Editing a nanobody against a Bacillaceae restriction endonuclease

The surface covered by the binder was a patch of helices and loops on the target, a restriction endonuclease from Bacillaceae. The binder was a nanobody, with variable loops CDR1, CDR2 and CDR3. All structures and binding outcomes here were computed, and none was measured.

Target sequence: MRVEEAQNRRLERSKIKEDFNHLFSMTNPHKRGKALENVLNNLFKNYGVLIRESFALNGTDGEGIIEQIDGVIELDNRIFLVEMKWWDKPVGVGEVSHHLVRIFNRGHACGIFISTSPFTQPAVTVCKESLSKALIVLVNLEEIYKVLDQEGDLNEYLKRKIQAAIINKEPLHFPV

Starting binder: EVQLVESGGGLVQAGGSLRLSCVASGITIEYHILAWYRQPPGNERDWVATILGSTTFYADSVKGRFTVSRDNAKNTLYLQMNSLEPEDTATYYCWDMHLEIWGQGTLVTVSS

Computed backbone of the complex, before any changes:
Amino acid sequence: MRVEEAQNRRLERSKIKEDFNHLFSMTNPHKRGKALENVLNNLFKNYGVLIRESFALNGTDGEGIIEQIDGVIELDNRIFLVEMKWWDKPVGVGEVSHHLVRIFNRGHACGIFISTSPFTQPAVTVCKESLSKALIVLVNLEEIYKVLDQEGDLNEYLKRKIQAAIINKEPLHFPV
Amino acid sequence: EVQLVESGGGLVQAGGSLRLSCVASGITIEYHILAWYRQPPGNERDWVATILGSTTFYADSVKGRFTVSRDNAKNTLYLQMNSLEPEDTATYYCWDMHLEIWGQGTLVTVSS
């Protein structure tokens, strides 16, 4: 990788960090939700892992929207469906199970669930017990911000969470 | 019913300190992203600080002087204000980002 390309990528991260910081001074929830999606997808793009931004799948027979996916990333030759949840309650079994169904329905997909609120212990347990069928990694939004703020390697951070999920059956792991 | 109630405002001389409190009821503060805003006389509300989990964010004008924190056991958000300047004079509001609700405010007056 050329020095100029590395420097440009670092400048982009600084701008993304500013956009991230700005989220926490926004009062309009619709604009803030869109800004969160943009910030995270821009960050994934900057780290070279973004496959697809937010999209919806529609039904064929007037069923309307049947799935909404907040992003798609690729790490270590695996495709991860991204769920981004800005929630005022702990993320429970229902929320993680809904994302697990999306993963199951695709066969070879994995999942990442990013939340502003904590995950309940039952939600973590459901994800842990599902690991034999689907790889899912649970992430607090604060973890991503801290990696960005400390100029850390997001790919390596996520890779360590994936390893913990696979090796230790810990879908919610906090790398040091 | 969800309520945010600010307290701790008052008159203080420049260079002084105050600690504001925002007591929440009807929500569990730990799960929420909370912020302080201020409205100087005759002006719009300006963002001051936000807390996300253990991470804090500050407006440039207050960095190094103000500290936001919370006590989950007391369901209370705090703003510690040090090295106060007359320009910090405002009504200070607690704000819940998820529910988009405001407290009633507490007045801080900094005299020269």

Residues are numbered sequentially along each chain, not by an antibody scheme. Every edit was made in the binder, and each variant was built from and compared with the current lead, initially the starting design.

1. The first variant had serine in place of Gly53, in CDR2. The starting design could not be placed reliably on the target, so its residues had no assignable contacts. The variant was predicted to bind about as tightly as the current lead. It was equally hard to place, and the edit was dropped.

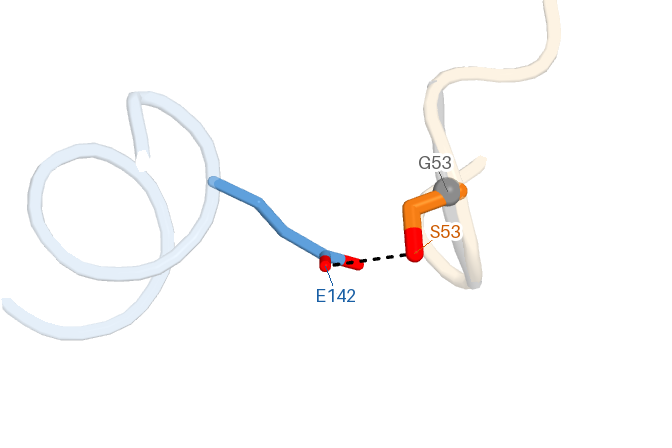
Serine in place of Gly53, with target Glu142; close-ups show old side chains in gray, new ones in orange and target residues in blue. Only one of the repeated predictions is pictured each time, with dashes for its possible hydrogen bonds; the text follows the consensus of the predictions, so the two can differ.

2. Asparagine in place of Thr55, in CDR2, exchanged a branched hydroxyl side chain for an amide. The computed result was a setback. The binding position remained uncertain, leaving the cause open.

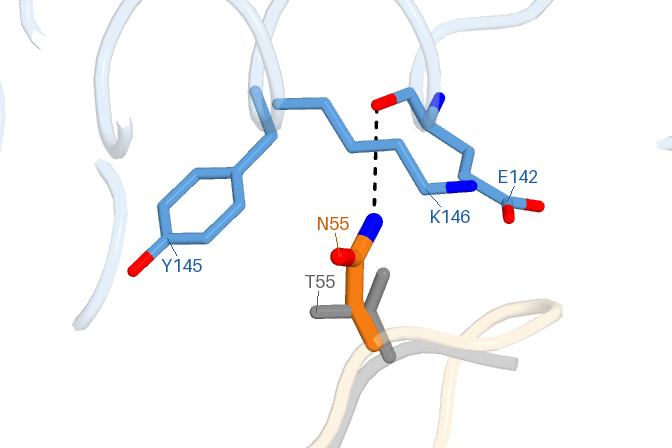
Asparagine in place of Thr55, with target Glu142, Tyr145 and Lys146.

3. Valine in place of Ile33 shortened a hydrophobic CDR1 side chain by one carbon. With this edit, predicted affinity fell. No dependable contacts were available to explain it.

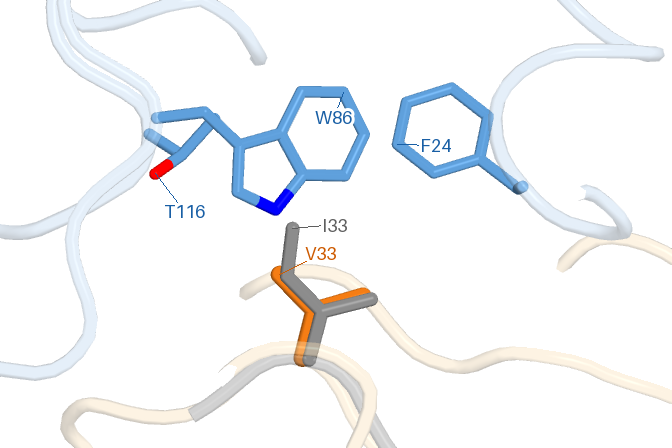
Valine in place of Ile33, with target Phe24, Trp86 and Thr116.

4. Leucine in place of Phe57, in CDR2, removed an aromatic ring but kept the position hydrophobic. In the model, this probably impaired binding. Hydrophobicity alone may not have sufficed, although no pose confirmed that.

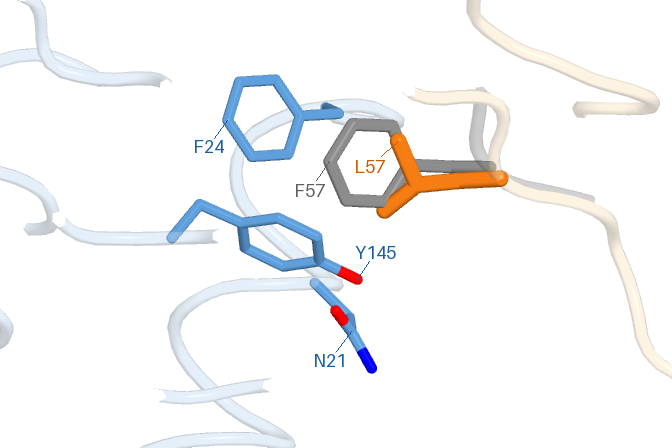
Leucine in place of Phe57, with target Asn21, Phe24 and Tyr145.

5. This variant had tyrosine in place of both His32, in CDR1, and Ser54, in CDR2. Relative to the current lead, the modelled interaction was weaker. The pose stayed unresolved, and neither edit could be blamed individually.

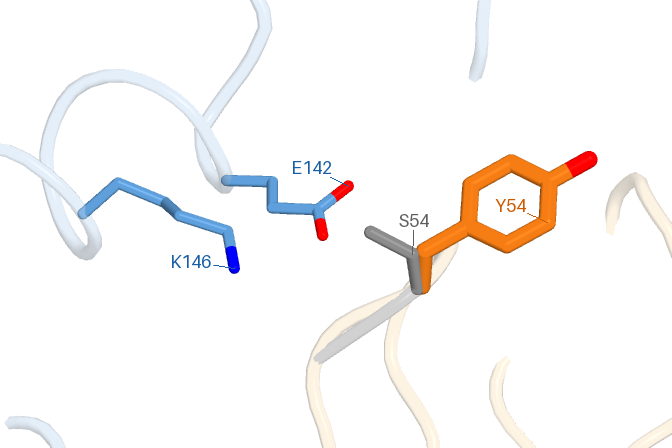
Tyrosine in place of Ser54, with target Glu142 and Lys146.

6. Tyrosine in place of Phe57 added a hydroxyl to the CDR2 ring. Predicted affinity went down. The ring alone was apparently not enough, but the uncertain placement allowed no structural explanation.

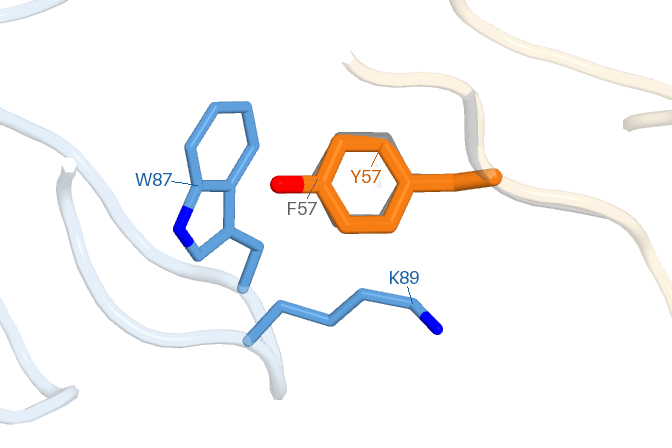
Tyrosine in place of Phe57, with target Trp87 and Lys89 and the old binder laid onto the new pose.

7. Arginine in place of Tyr31, in CDR1, was combined with leucine in place of Phe57. The variant was expected to bind less tightly than the current lead. It had no trustworthy pose, and since the leucine had been unfavorable alone, the arginine's effect was unclear.

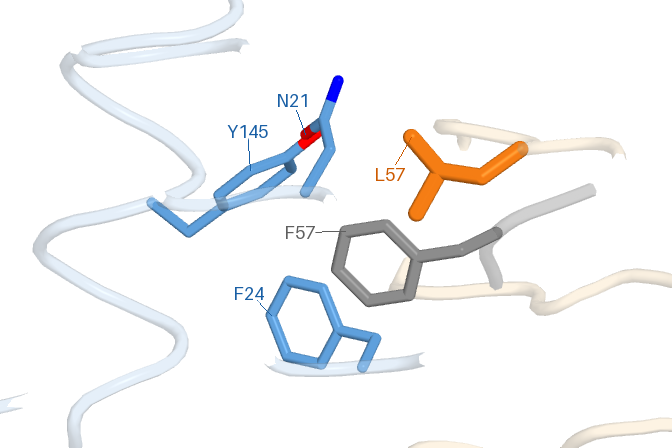
Leucine in place of Phe57, with target Asn21, Phe24 and Tyr145.

8. Threonine in place of Tyr31 put a small polar side chain where CDR1 had carried a ring. The prediction amounted to a neutral change, and the edit was not kept. With neither design firmly placed, this said little about the ring's value at an interface.

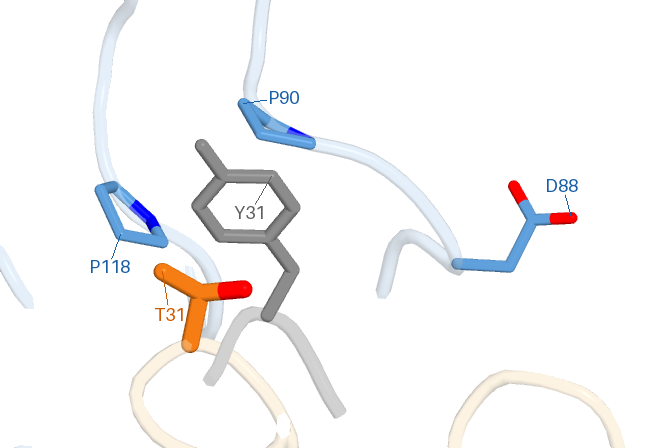
Threonine in place of Tyr31, with target Asp88, Pro90 and Pro118.

9. Tyrosine in place of Ile33 enlarged that CDR1 side chain. With this edit, computed affinity fell. No reliable pose emerged, but the losses with both valine and tyrosine suggested a preference for isoleucine's size.

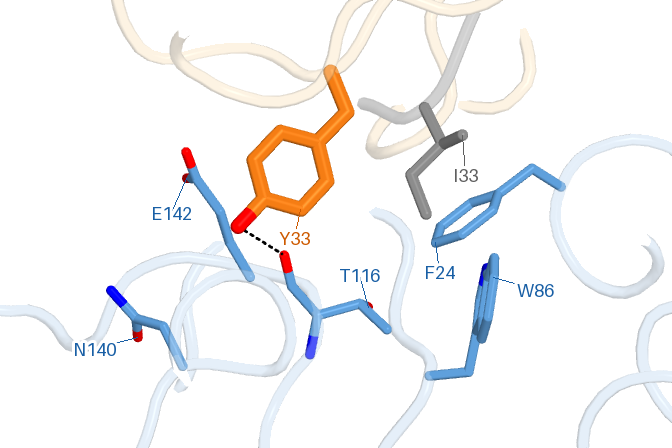
Tyrosine in place of Ile33, with target Phe24, Trp86, Thr116, Asn140 and Glu142.

10. Methionine in place of Trp95, in CDR3, exchanged a rigid double ring for a flexible chain. The model indicated that this probably impaired binding. It offered no credible contacts to show why.

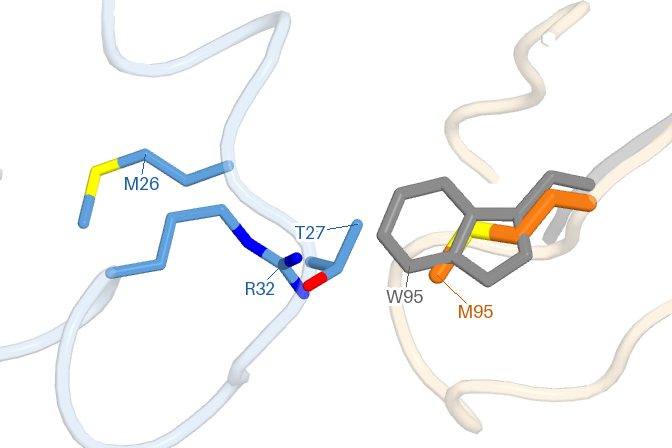
Methionine in place of Trp95, with target Met26, Thr27 and Arg32.

11. Asparagine in place of Phe57 made that CDR2 position small and polar. The predicted interaction was weaker than the current lead's. Though the pose was again doubtful, the result was consistent with a preference for phenylalanine.

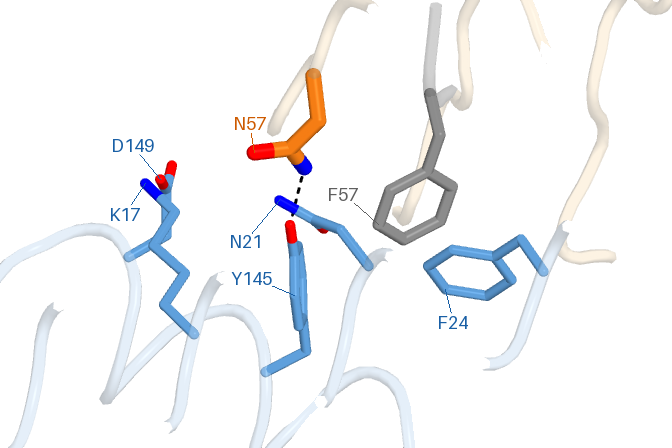
Asparagine in place of Phe57, with target Lys17, Asn21, Phe24, Tyr145 and Asp149.

12. Tryptophan in place of Phe57, in CDR2, came with glutamine in place of Trp95, in CDR3. Predicted affinity went down. The complex remained ill defined, and the two effects could not be separated.

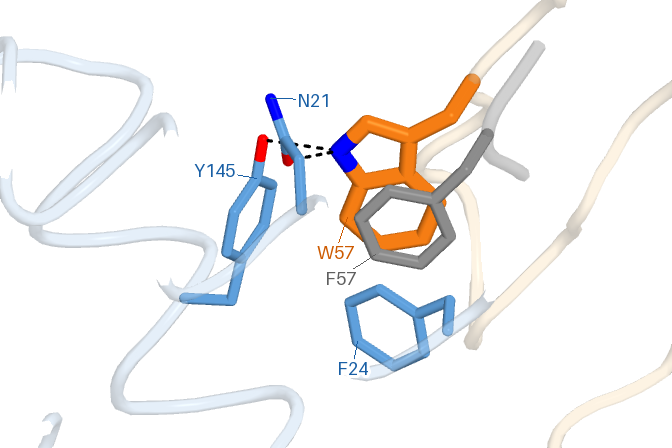
Tryptophan in place of Phe57, with target Asn21, Phe24 and Tyr145.

13. Glutamine in place of His32, in CDR1, was paired with tryptophan in place of Leu52, in CDR2. Neither old residue had established contacts. The variant was predicted to bind far more tightly and became the current lead. It took up a defined pose, in which Gln32 formed a hydrogen bond with the backbone of target Asp88, and Trp52 lay against target Phe20, Phe24, Leu141, Glu142 and Tyr145. A broad indole ring plausibly suited this largely hydrophobic, aromatic patch, but neither edit was tested alone, so the credit belonged to the pair.

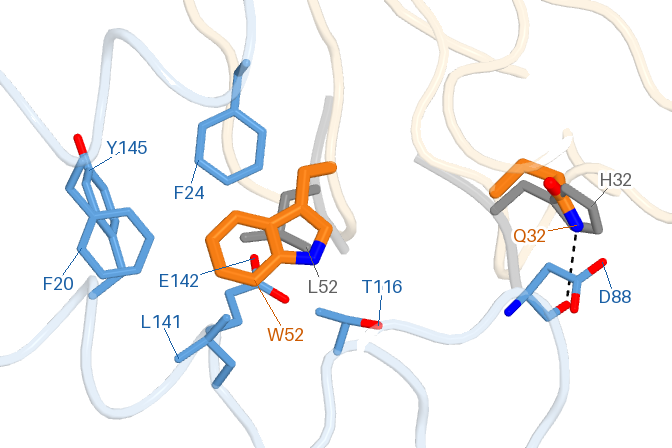
Tryptophan in place of Leu52 and glutamine in place of His32, with target Phe20, Phe24, Asp88, Thr116, Leu141, Glu142 and Tyr145.

14. The next variant had isoleucine in place of Thr50 and glycine in place of Thr55, both in CDR2. Thr50 had touched target Phe24 and hydrogen-bonded to its backbone. Thr55 had bonded to target Glu142 through both backbone and side chain while resting on target Tyr145. The computed outcome was a large setback, and the pose became uncertain again. Losing both hydroxyls may have removed polar anchors, and glycine may have loosened the loop, but each edit's share was unknown.

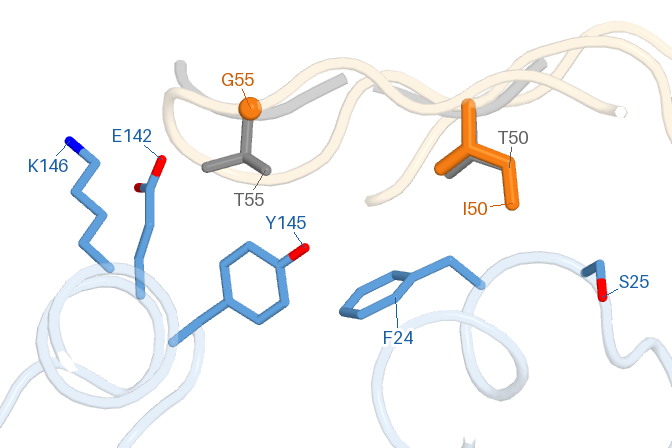
Glycine in place of Thr55 and isoleucine in place of Thr50, laid onto the earlier design's pose, with target Phe24, Ser25, Glu142, Tyr145 and Lys146.

15. Glutamine in place of Tyr31 removed a CDR1 ring that had rested on target Pro90 and Pro118. With this edit, predicted affinity fell. Gln31 only grazed Pro118. The binder also lost hydrogen bonds from Gln32 to the backbone of target Asp88, and from Ser54 and the Thr55 backbone to target Glu142. Aromatic rings stack well on prolines, so tyrosine probably steadied this pose, a role that could have gone unseen when threonine was tried in the poorly placed starting design.

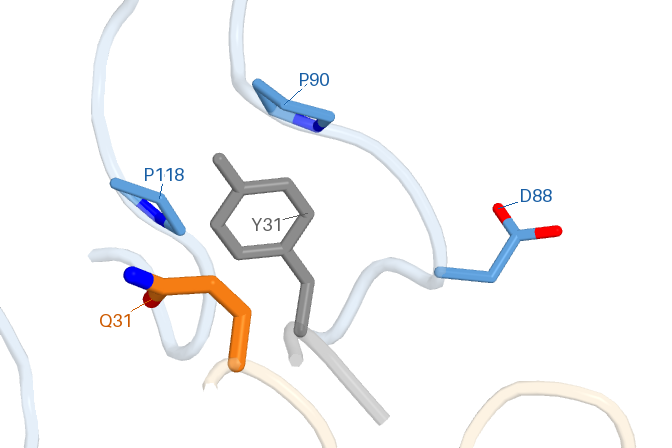
Glutamine in place of Tyr31, with target Asp88, Pro90 and Pro118.

16. Phenylalanine in place of His98 altered a CDR3 residue that had contacted target Trp86, Trp87 and Asp88 and hydrogen-bonded to the Trp87 backbone. In the model, this probably improved binding, and the variant became the current lead. Phe98 kept the same neighbors but gave up the hydrogen bond. Beside the tryptophans, a more hydrophobic ring was apparently worth more than that bond.

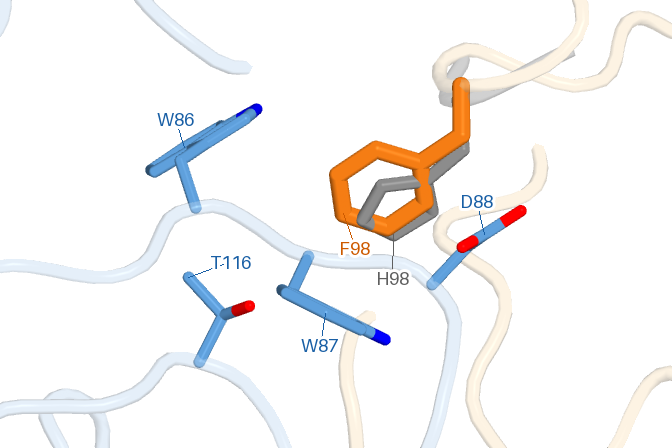
Phenylalanine in place of His98, with target Trp86, Trp87, Asp88 and Thr116.

17. Serine in place of Gly53 was tried again, now that the CDR2 glycine made slight contact with target Glu142. The modelled interaction was stronger, and this variant became the current lead. Ser53 formed a hydrogen bond with Glu142. Elsewhere, binder Gln32 settled against target Asp88, while binder Met97 lost a backbone hydrogen bond to target Arg32. The same edit had been neutral in the starting design, probably because the hydroxyl helped only once the loop was held beside the carboxylate.

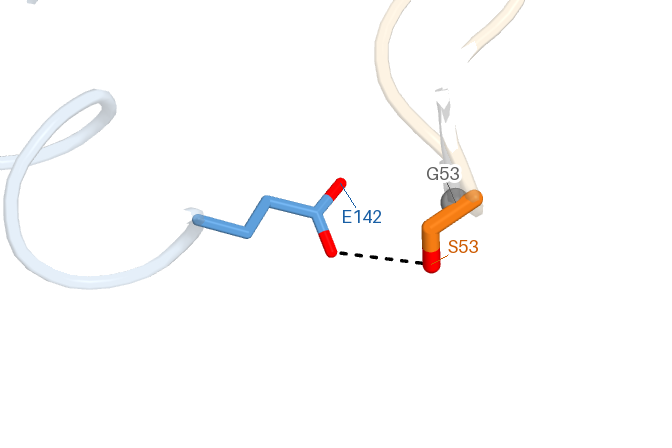
Serine in place of Gly53, with target Glu142.

18. Tryptophan in place of Phe57, this time alone, enlarged a CDR2 ring that had lain against target Asn21, Phe24 and Tyr145. Predicted affinity went down sharply, and the edit was dropped. Trp57 kept those contacts and added hydrogen bonds to Asn21 and Tyr145. Binder Trp52 also gained packing against target Thr116, and binder Met97 regained its bond to target Arg32. However, binder Tyr31 and Gln32 lost their contacts with target Asp88. The larger ring may have shifted the binder at CDR1's expense, though the contacts did not fully explain so large a loss.

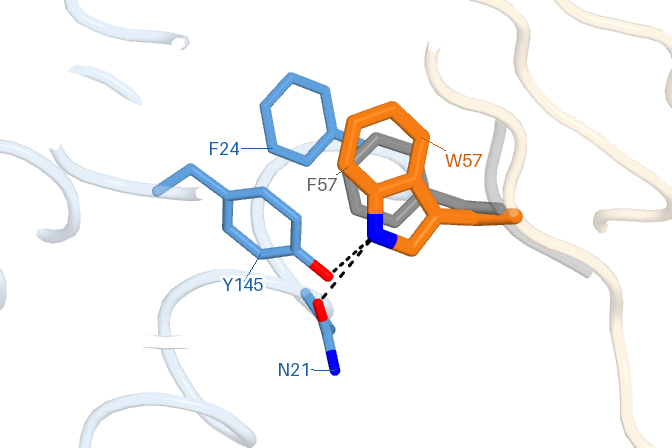
Tryptophan in place of Phe57, with target Asn21, Phe24 and Tyr145.

The best design overall was variant 17, which carried Gln32, Trp52, Ser53 and Phe98. It had a confidently modelled interface and was predicted to bind far better than the starting design.

Final binder: EVQLVESGGGLVQAGGSLRLSCVASGITIEYQILAWYRQPPGNERDWVATIWSSTTFYADSVKGRFTVSRDNAKNTLYLQMNSLEPEDTATYYCWDMFLEIWGQGTLVTVSS

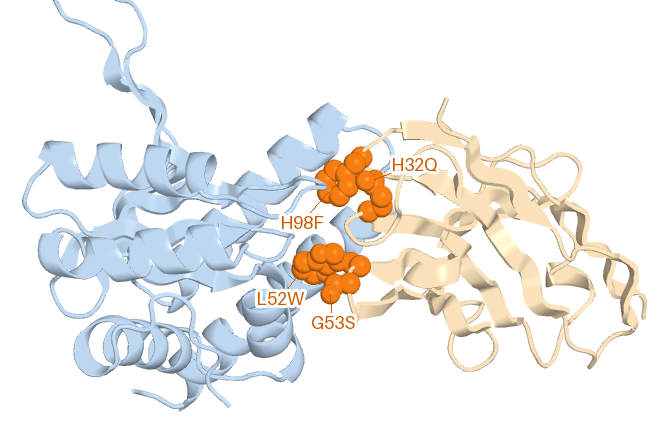
The whole final complex, with the target in pale blue, the binder in pale orange and the side chains that differ from the start as orange spheres.

Against this target, the predictions favored aromatic packing supported by small polar side chains. Binder Trp52 covered the patch around target Phe20, Phe24, Leu141 and Tyr145, and arrived together with Gln32, which bonded to target Asp88. Binder Phe57 adjoined that patch, Ile33 touched target Phe24 and Trp86, and Trp95 met target Thr27. The predictions also preferred phenylalanine at binder position 98, against target Trp86 and Trp87, and tyrosine at 31, over target Pro90 and Pro118. Target Glu142 was suited by the hydrogen-bond donors of binder Ser53, Ser54 and Thr55, while binder Thr50 bonded to the target backbone at Phe24.

The predictions argued against removing both threonines, exchanging Tyr31 for glutamine, or putting any of the tested residues in place of Phe57. With less structural support, they also discouraged resizing Ile33 or replacing Trp95. An added hydrogen bond was no guarantee of a predicted gain when contacts elsewhere were lost.